The target is an ABC transporter domain-containing protein from Pseudoclostridium thermosuccinogenes, and the sequence here may be just one domain of it.

Target sequence: MSLIVDIKKKLKDFKLEVSFESKDGVTALSGSSGSGKSMTLKCIAGIVKPDWGYIELDQKVLFDSDKGINLPPQQRHVGYLFQNYALFPNMTVERNIGCAIRRKNKSETIKEYIKRFRLKGLEKRYPFELSGGQQQRAALARAFASQPEILMLDEPFSALDSYLKRELEQEMIEFLSDFKGVVLFVSHNWDEVLRLCDRVVFISEGKSSTLPDNWGLPGASLPFLS

The binder is a helical minibinder of 82 residues, starting from this sequence: DEEEEEEKIDIFEEQVLTIAGMIDDEKKELKDLANEFLDKLTKKEIKYEKAEKIIELLLKAVEAEGEDYEKVVEEIRKELND

The predicted pose of the binder on its target:
């Protein structure tokens, strides 16, 4: 499965010009704050419309300005995890997961995701009754339960206590190991990128570039580290 | 302040995206209102308190039927136009 992105959009402070291809596995979007990483994700998700360009997932066109194609978010099959997780505070864990499920056998499916994301015993709890790590697992379970073809993780560890971060990274690797689709991972932390990601797309001042294949090996020239 | 406000808006955008996936295809007016709300959130044209209220109303409308649904939809429309 591959994602093709080629978009342009005028913003107040700069022009977004992003072009890349991503395959199955985890692709990092890396770069400084304000470089256009989150805006790129919003364009792919269909939250923000590009001014011009093309977005395709495995031969399905999500956006094409020349052909007037702009699929709404509901038809793009994107799971999006913001850094604040955005659980519905008035819903229990099981209801938060259940709201993402569109197929029959909803009760059985909820039980499956509770088990898979290590949420057993937390089903009836509300988000304010959860630790940060438990909230992350619940939000990720909800994202997976929608059966996305693209999973977007936007700074998923930045709001967490650094003490818990290492363990939650290991859990994330386990959860993603069974995911069959494109994962886009936004992080400014190079150690997270090295541990979690298979590819890197660098975004600087609204423009994308790809790192060389040896980006994780000694001696690689990495522009954002200088 | 700007970081705190931007963080709150990101939360609301994710919540609205999730709600949009919950709306039955037959509830076209609710889908249109959710999209209008998302557009205003992205453009930062809605204050925190109003956005929070609209999200609660959207969640009610997803589960509502008949006259209750129509009342909640009208309330959402008023809040978006206020």
């Amino acid at each position: 499965m591959s994602l093709i992105v080629d978009i342009k959009k005028k913003l107040k402070d700069f022009k977004l010009e992003v072009s890349f291809e991503s395959k199955d596995g985890v692709t990092a979007l890396s770069g400084s704050s304000g470089s256009g990483k989150s805006m790129t994700l919003k364009c792919i998700a269909g939250i923000v419309k590009p001014d011009w360009g093309y977005i395709e997932l495995d031969q399905k066109v999500l956006f094409d300005s020349d052909k007037g194609i702009n699929l709404p978010p509901q038809q793009r099959h994107v799971g999006y995890l913001f850094q604040n997780y955005a659980l519905f505070p008035n819903m229990t864990v099981e209801r938060n997961i259940g709201c993402a499920i569109r197929r029959k056998n909803k009760s059985e499916t909820i039980k499956e995701y509770i088990k898979r994301f290590r949420l057993k015993g937390l089903e009836k709890r509300y988000p304010f009754e959860l630790s940060g790590g438990q909230q992350q697992r619940a939000a990720l379970a909800r994202a997976f339960a929608s059966q996305p073809e693209i999973l977007m993780l936007d700074e998923p560890f930045s709001a967490l206590d650094s003490y818990l971060k290492r363990e939650l990274e290991q859990e994330m690797i386990e959860f993603l190991s069974d995911f069959k689709g494109v994962v886009l991972f936004v992080s400014h932390n190079w150690d997270e990128v090295l541990r979690l990601c298979d590819r890197v797309v660098f975004i600087s001042e609204g423009k994308s570039s790809t790192l060389p294949d040896n980006w994780g090996l000694p001696g690689a020239s990495l522009p954002f580290l200088s | 302040d700007e970081e705190e406000e931007e963080e709150k808006i990101d939360i609301f955008e994710e919540q609205v995206l999730t709600i949009a996936g919950m709306i039955d295809d037959e509830k076209k007016e609710l889908k249109d209102l959710a999209n209008e709300f998302l557009d205003k959130l992205t453009k930062k044209e809605i204050k925190y308190e109003k956005a929070e209220k609209i999200i609660e109303l959207l969640l009610k409308a997803v589960e509502a039927e008949g006259e209750d649904y129509e009342k909640v939809v009208e309330e959402i429309r008023k809040e978006l136009n206020d």

The site on the target combines nonpolar residues, including I47, P73, Y80, F82 and F88, with polar Q74 and N84 and positively charged K42, R95, R102 and R142. The binder's first helix lies across it, with help from the second and third. All structures and binding outcomes here come from computation, not experiment. Each round mutates the working design, the best one found up to that point, and is judged against it.

We begin with I19→L, in the binder's first helix. Is this variant predicted to bind more strongly or more weakly than the starting design? Neither; it comes out equivalent. Both side chains rest against the target's F88, which seems to accept either shape. The binder's L17 also picks up the target's F82, to no evident benefit, and I19 stays.

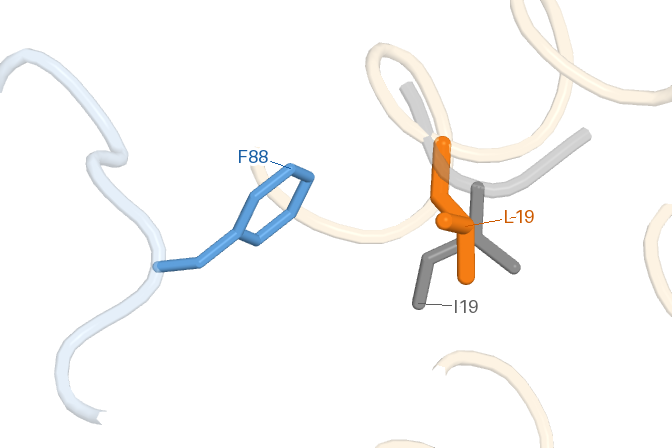
I19→L beside the target's F88, with the old side chain in gray, the new one in orange and target residues in blue. Dashes in these pictures mark polar contacts in a single prediction; the text follows the consensus of the predictions, so the two can differ.

Is the T18→V variant predicted to be the better binder? Yes, and it becomes the working design. This first-helix position touches the target's F88 and R142 both before and after. Valine has nearly the shape of threonine, with a methyl in place of the hydroxyl, so the gain probably comes from putting a nonpolar group beside the aromatic ring.

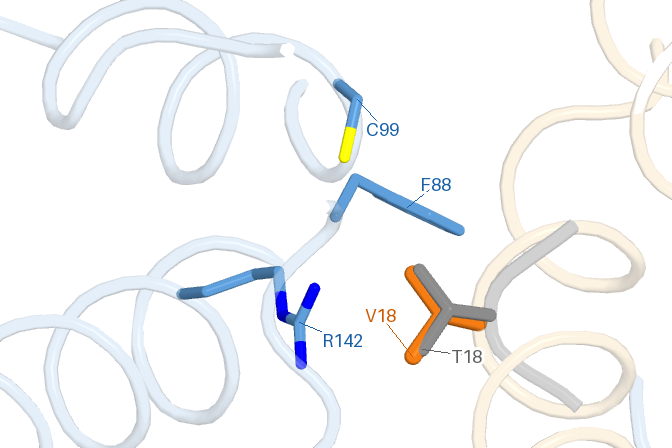
T18→V with the target's F88, C99 and R142.

Next door is L17→F. Should we expect a stronger binder? Yes, the prediction improves, and the mutation is kept. Leucine already meets the target's I47, P73, Y80 and F82; phenylalanine holds on to these and also reaches A45 and V78. The larger ring appears to fill this hydrophobic pocket more completely. Elsewhere, the binder's E14 gains a hydrogen bond to the target's N84 while its I11 loses touch with that residue, and the binder's D25 forms a salt bridge with the target's R102.

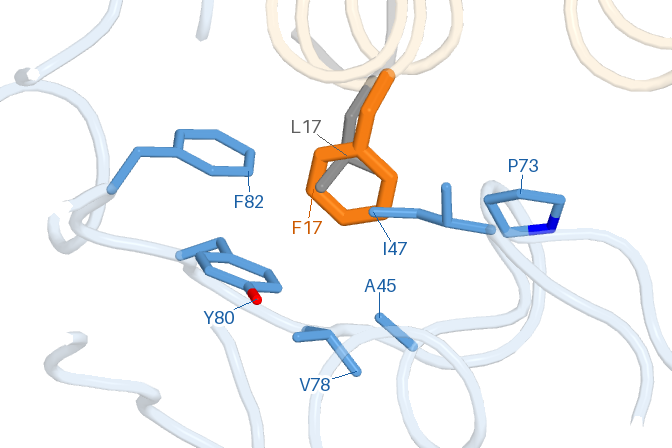
L17→F among the target's A45, I47, P73, V78, Y80 and F82.

Would E14→Q/T42→V make a stronger or a weaker candidate? Stronger, by prediction, and both mutations carry forward. Their contacts do not change. The binder's Q14, like the glutamate before it, lies against the target's F82 and hydrogen-bonds to N84, while the binder's position 42, in the second helix, still meets the target's I47 and V48. Shedding a charge or a hydroxyl beside nonpolar residues could help, but this round cannot say which mutation matters.

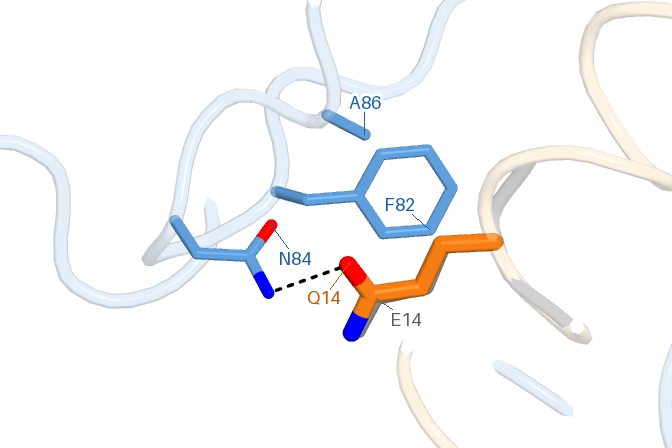
E14→Q with the target's F82, N84 and A86.

Which way does E5→K/A20→L/Y48→P move the predicted binding? It strengthens it, and all three join the working design. The binder's positions 5 and 48, in the first and third helices, have no lasting contact with the target in either form. At position 20, alanine touches only the target's Q74, whereas leucine extends to P73 too. The binder's L59 also gains the target's M91, and its N35 loses a hydrogen bond to Q74. Leucine's longer reach is a plausible explanation, though the mutations are not tested separately.

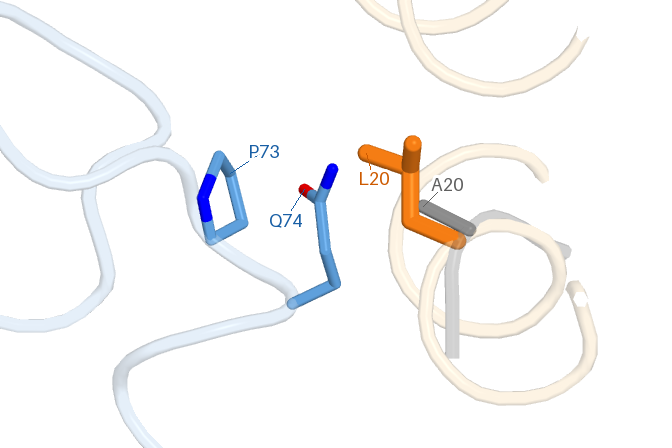
A20→L beside the target's P73 and Q74.

Does A61→G give a better predicted binder? No, a comparable one, so alanine stays. This third-helix position does not engage the target with either residue. Glycine generally makes a helix less stable, but no such cost shows in this comparison.

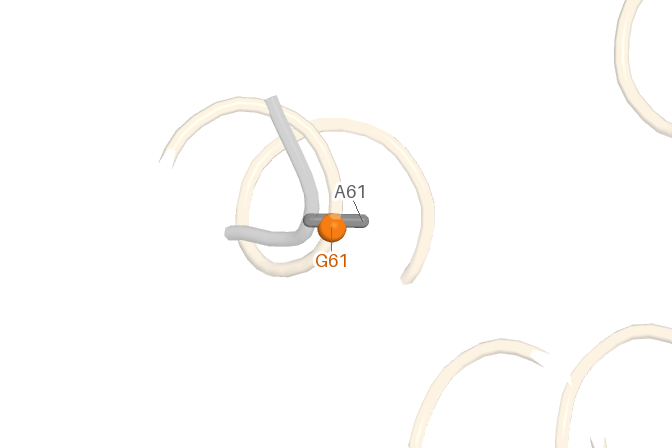
A61→G, with no target residue close enough to be drawn.

Is the L20→F variant expected to bind more tightly? No, it is predicted to be weaker, and leucine is retained. The ring touches the same target residues, P73 and Q74, while the binder's nearby M22 loses contact with the target's F88. The extra bulk finds no new partner and may disturb how the helix sits.

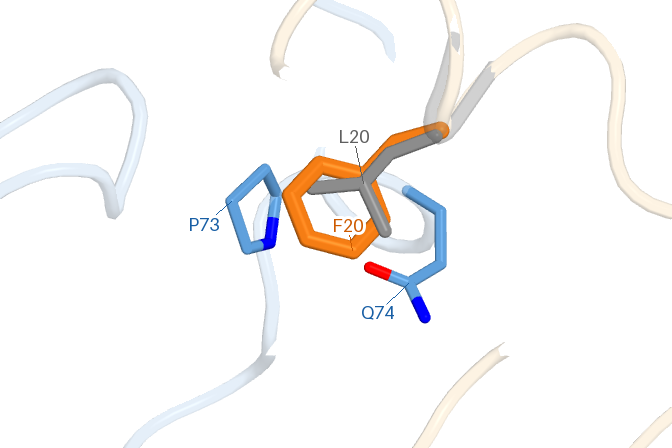
L20→F beside the target's P73 and Q74.

How does F17→T look as a candidate, stronger or weaker? Weaker in the model, so F17 remains. Threonine still reaches the target's I47 and F82 but gives up A45, P73, V78 and Y80. A short, partly polar side chain presumably leaves much of the pocket empty.

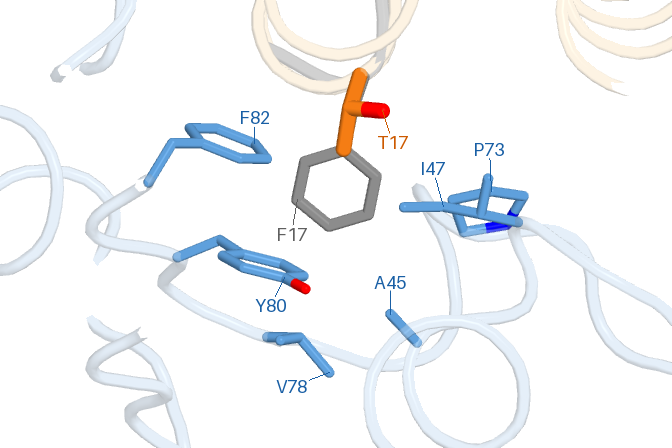
F17→T among the target's A45, I47, P73, V78, Y80 and F82.

Over in the second helix, does K31→L raise or lower the predicted affinity? It raises it, and L31 enters the working design. Lysine only grazes the target's Q74, while leucine settles against it, and the binder's N35 regains its hydrogen bond to the same glutamine. A compact nonpolar side chain seems to make a steadier neighbor here than a long, flexible, charged one.

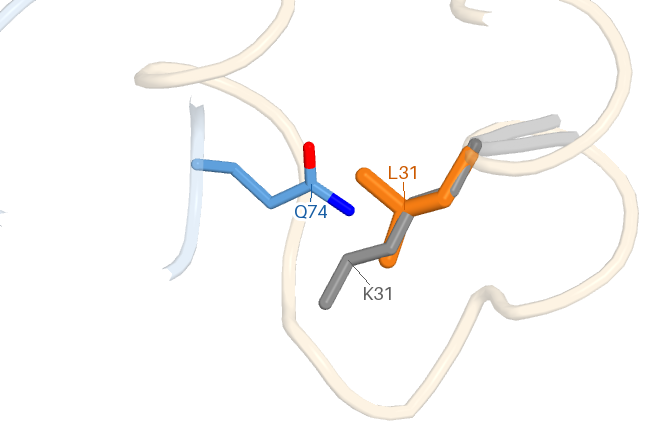
K31→L next to the target's Q74.

Is Q14→N/Q15→A/L20→M predicted to improve on the working design? No, it is predicted to be far worse, and none of it is kept. The binder's N14 preserves the contact with the target's F82 and the hydrogen bond to N84. However, A15 hardly reaches the target's F88, which glutamine lay against, and M20 keeps P73 but lets go of Q74. The binder's E13 also comes away from the target's I47. Thinner packing along the first helix may explain the drop, but no one mutation can be blamed.

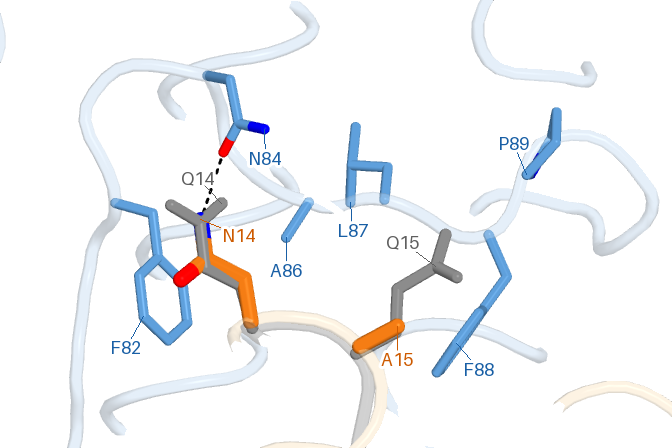
Q14→N/Q15→A with the target's F82, N84, A86, L87, F88 and P89.

Does L20→I yield a stronger binder in the model? No, it is predicted to bind about as well, and L20 stays. Isoleucine touches the target's Q74 but not P73, and the binder's Q14 loses its hydrogen bond to the target's N84. Neither contact looks essential, then, which cautions against crediting leucine's reach to P73 for the earlier gain.

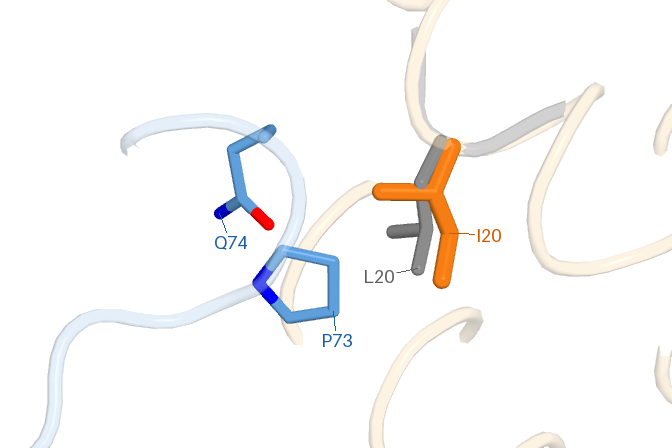
L20→I beside the target's P73 and Q74.

Would L38→F be a stronger or a weaker candidate? Much weaker, the prediction says, and it is dropped. Both residues reach from the second helix to the target's I47. With phenylalanine, though, the binder's V42 loses I47 and its E13 loses a salt bridge to the target's K42. The ring is probably too bulky for this spot and pushes neighboring side chains off their partners.

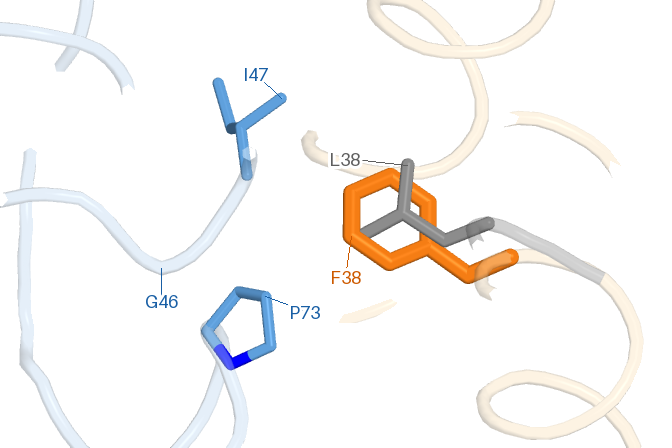
L38→F with the target's G46, I47 and P73.

Is N35→I best described as a gain or a loss in predicted binding? Neither; the two are equivalent, and N35 is retained. Isoleucine at this second-helix position cannot make asparagine's hydrogen bond to the target's Q74, and it only brushes P72 and Q74. That bond seems to add little, perhaps because water competes well for it.

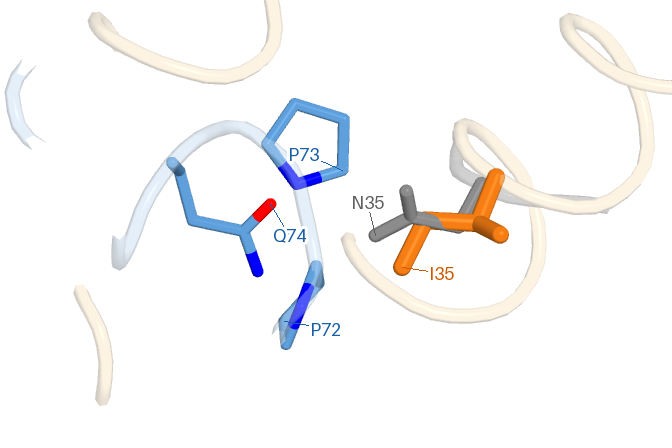
N35→I near the target's P72, P73 and Q74.

Is F17→I/V42→E the better binder by prediction? No, it is worse, and the working design stands. Like threonine, isoleucine at 17 keeps only the target's I47 and F82. The binder's new E42 forms a salt bridge with the target's K42 and touches I47 and V48, while the binder's E13 slips off I47. An underfilled pocket would fit the earlier results at 17, though the glutamate's own effect is unknown.

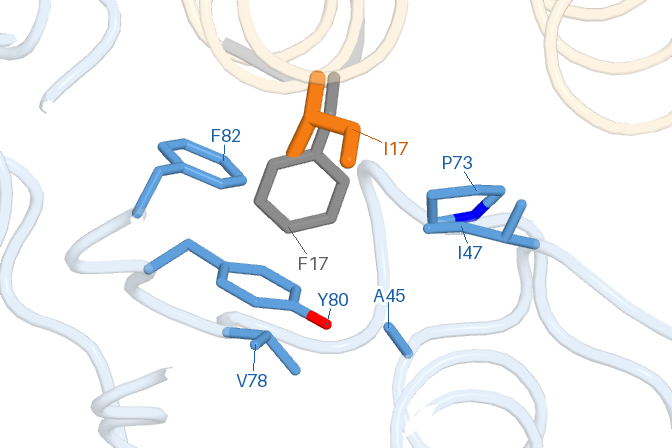
F17→I among the target's A45, I47, P73, V78, Y80 and F82.

Should I19→V bind more strongly? No, its predicted binding is about the same, so I19 stays. The smaller valine still touches the target's F88. With isoleucine, leucine and valine all faring alike, this position appears tolerant of modest changes in aliphatic shape and size.

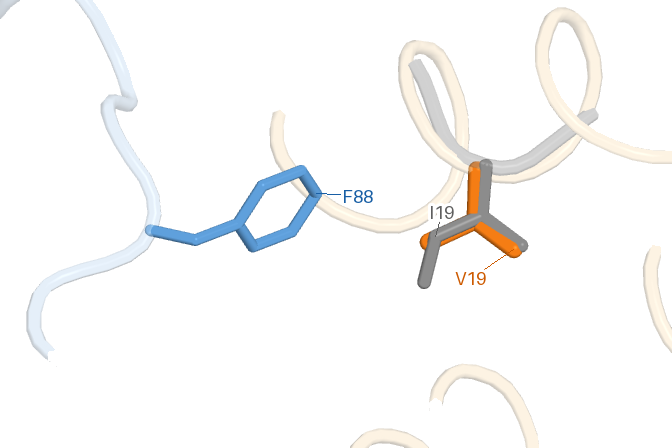
I19→V beside the target's F88.

Does E13→K/Q15→Y/E63→I make a stronger or a weaker prospect? A weaker one, as modelled, and it is set aside. In the first helix, K13 replaces a salt bridge to the target's K42 with a nearby like charge and loses I47. In the third, I63 gives up glutamate's salt bridge to the target's R95, and the binder's L59 loses the target's M91. The binder's Y15 keeps the target's F88 and adds A86. The broken charge pairs are likely suspects, but the effects are mixed together.

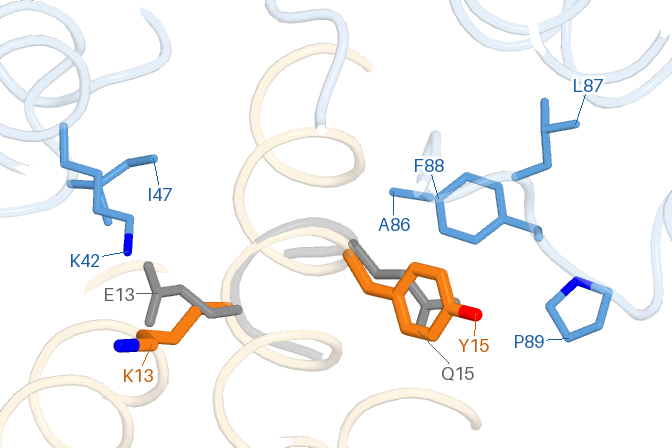
Q15→Y and E13→K with the target's K42, I47, A86, L87, F88 and P89.

What does E13→K do to predicted binding on its own? It weakens it, so E13 is kept. The lysine has no stable contact with the target, forfeiting both the salt bridge to K42 and the contact with I47, and the binder's V42 loses I47 as well. The binder's D10 pairs with the target's K42 instead, but apparently cannot make up the difference. This charge reversal could therefore account for at least part of the previous round's loss.

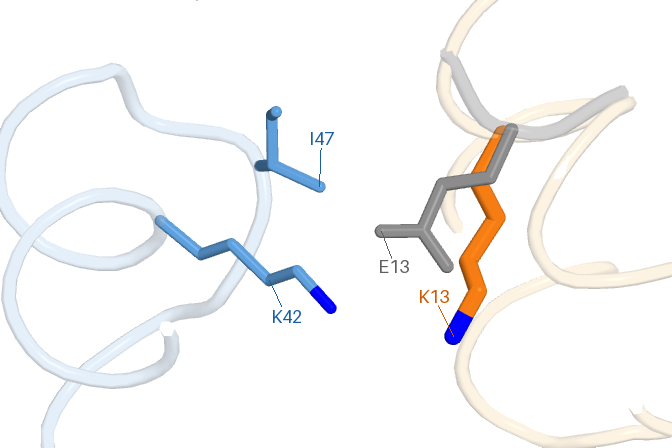
E13→K with the target's K42 and I47.

The best design overall is the one that emerges from the K31→L round, carrying E5→K/E14→Q/L17→F/T18→V/A20→L/K31→L/T42→V/Y48→P. It is predicted to bind far better than the starting design, and its interface is modelled with confidence.

Final sequence: DEEEKEEKIDIFEQQVFVILGMIDDEKKELLDLANEFLDKLVKKEIKPEKAEKIIELLLKAVEAEGEDYEKVVEEIRKELND

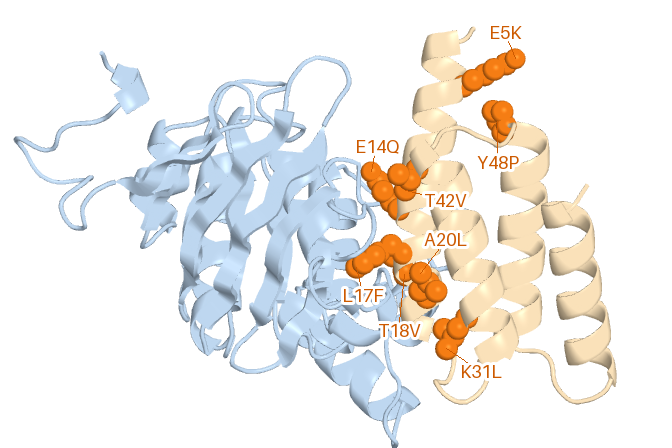
The whole final complex, with the target in pale blue, the binder in pale orange and the side chains that differ from the start as orange spheres.

So what does this target want from a binder? The predictions favor a large aromatic residue at binder position 17, filling the pocket formed by the target's A45, I47, P73, V78, Y80 and F82. They prefer valine to threonine at 18, beside the target's F88, and leucine to lysine at 31, against its Q74. Leucine and isoleucine do equally well at 20, and valine joins them as an option at 19. Among charges, the clearest preference is for glutamate at 13, facing the target's K42.

The binder's Q14, Q15, V42 and E63 also carry the modelled interface, though they are only ever changed alongside other residues. Its M22 and L59 add nonpolar contacts around the target's F88, while D25 and the backbone of G21 and I23 hold the target's R102; none of these is varied. Positions 35 and 61 tolerate the replacements tried.

The predictions argue against a smaller side chain at 17, a positive charge at 13, and phenylalanine at 20 or especially 38. They reward an aromatic ring where the target offers a pocket to receive it, and favor compact aliphatic side chains on the surrounding surface.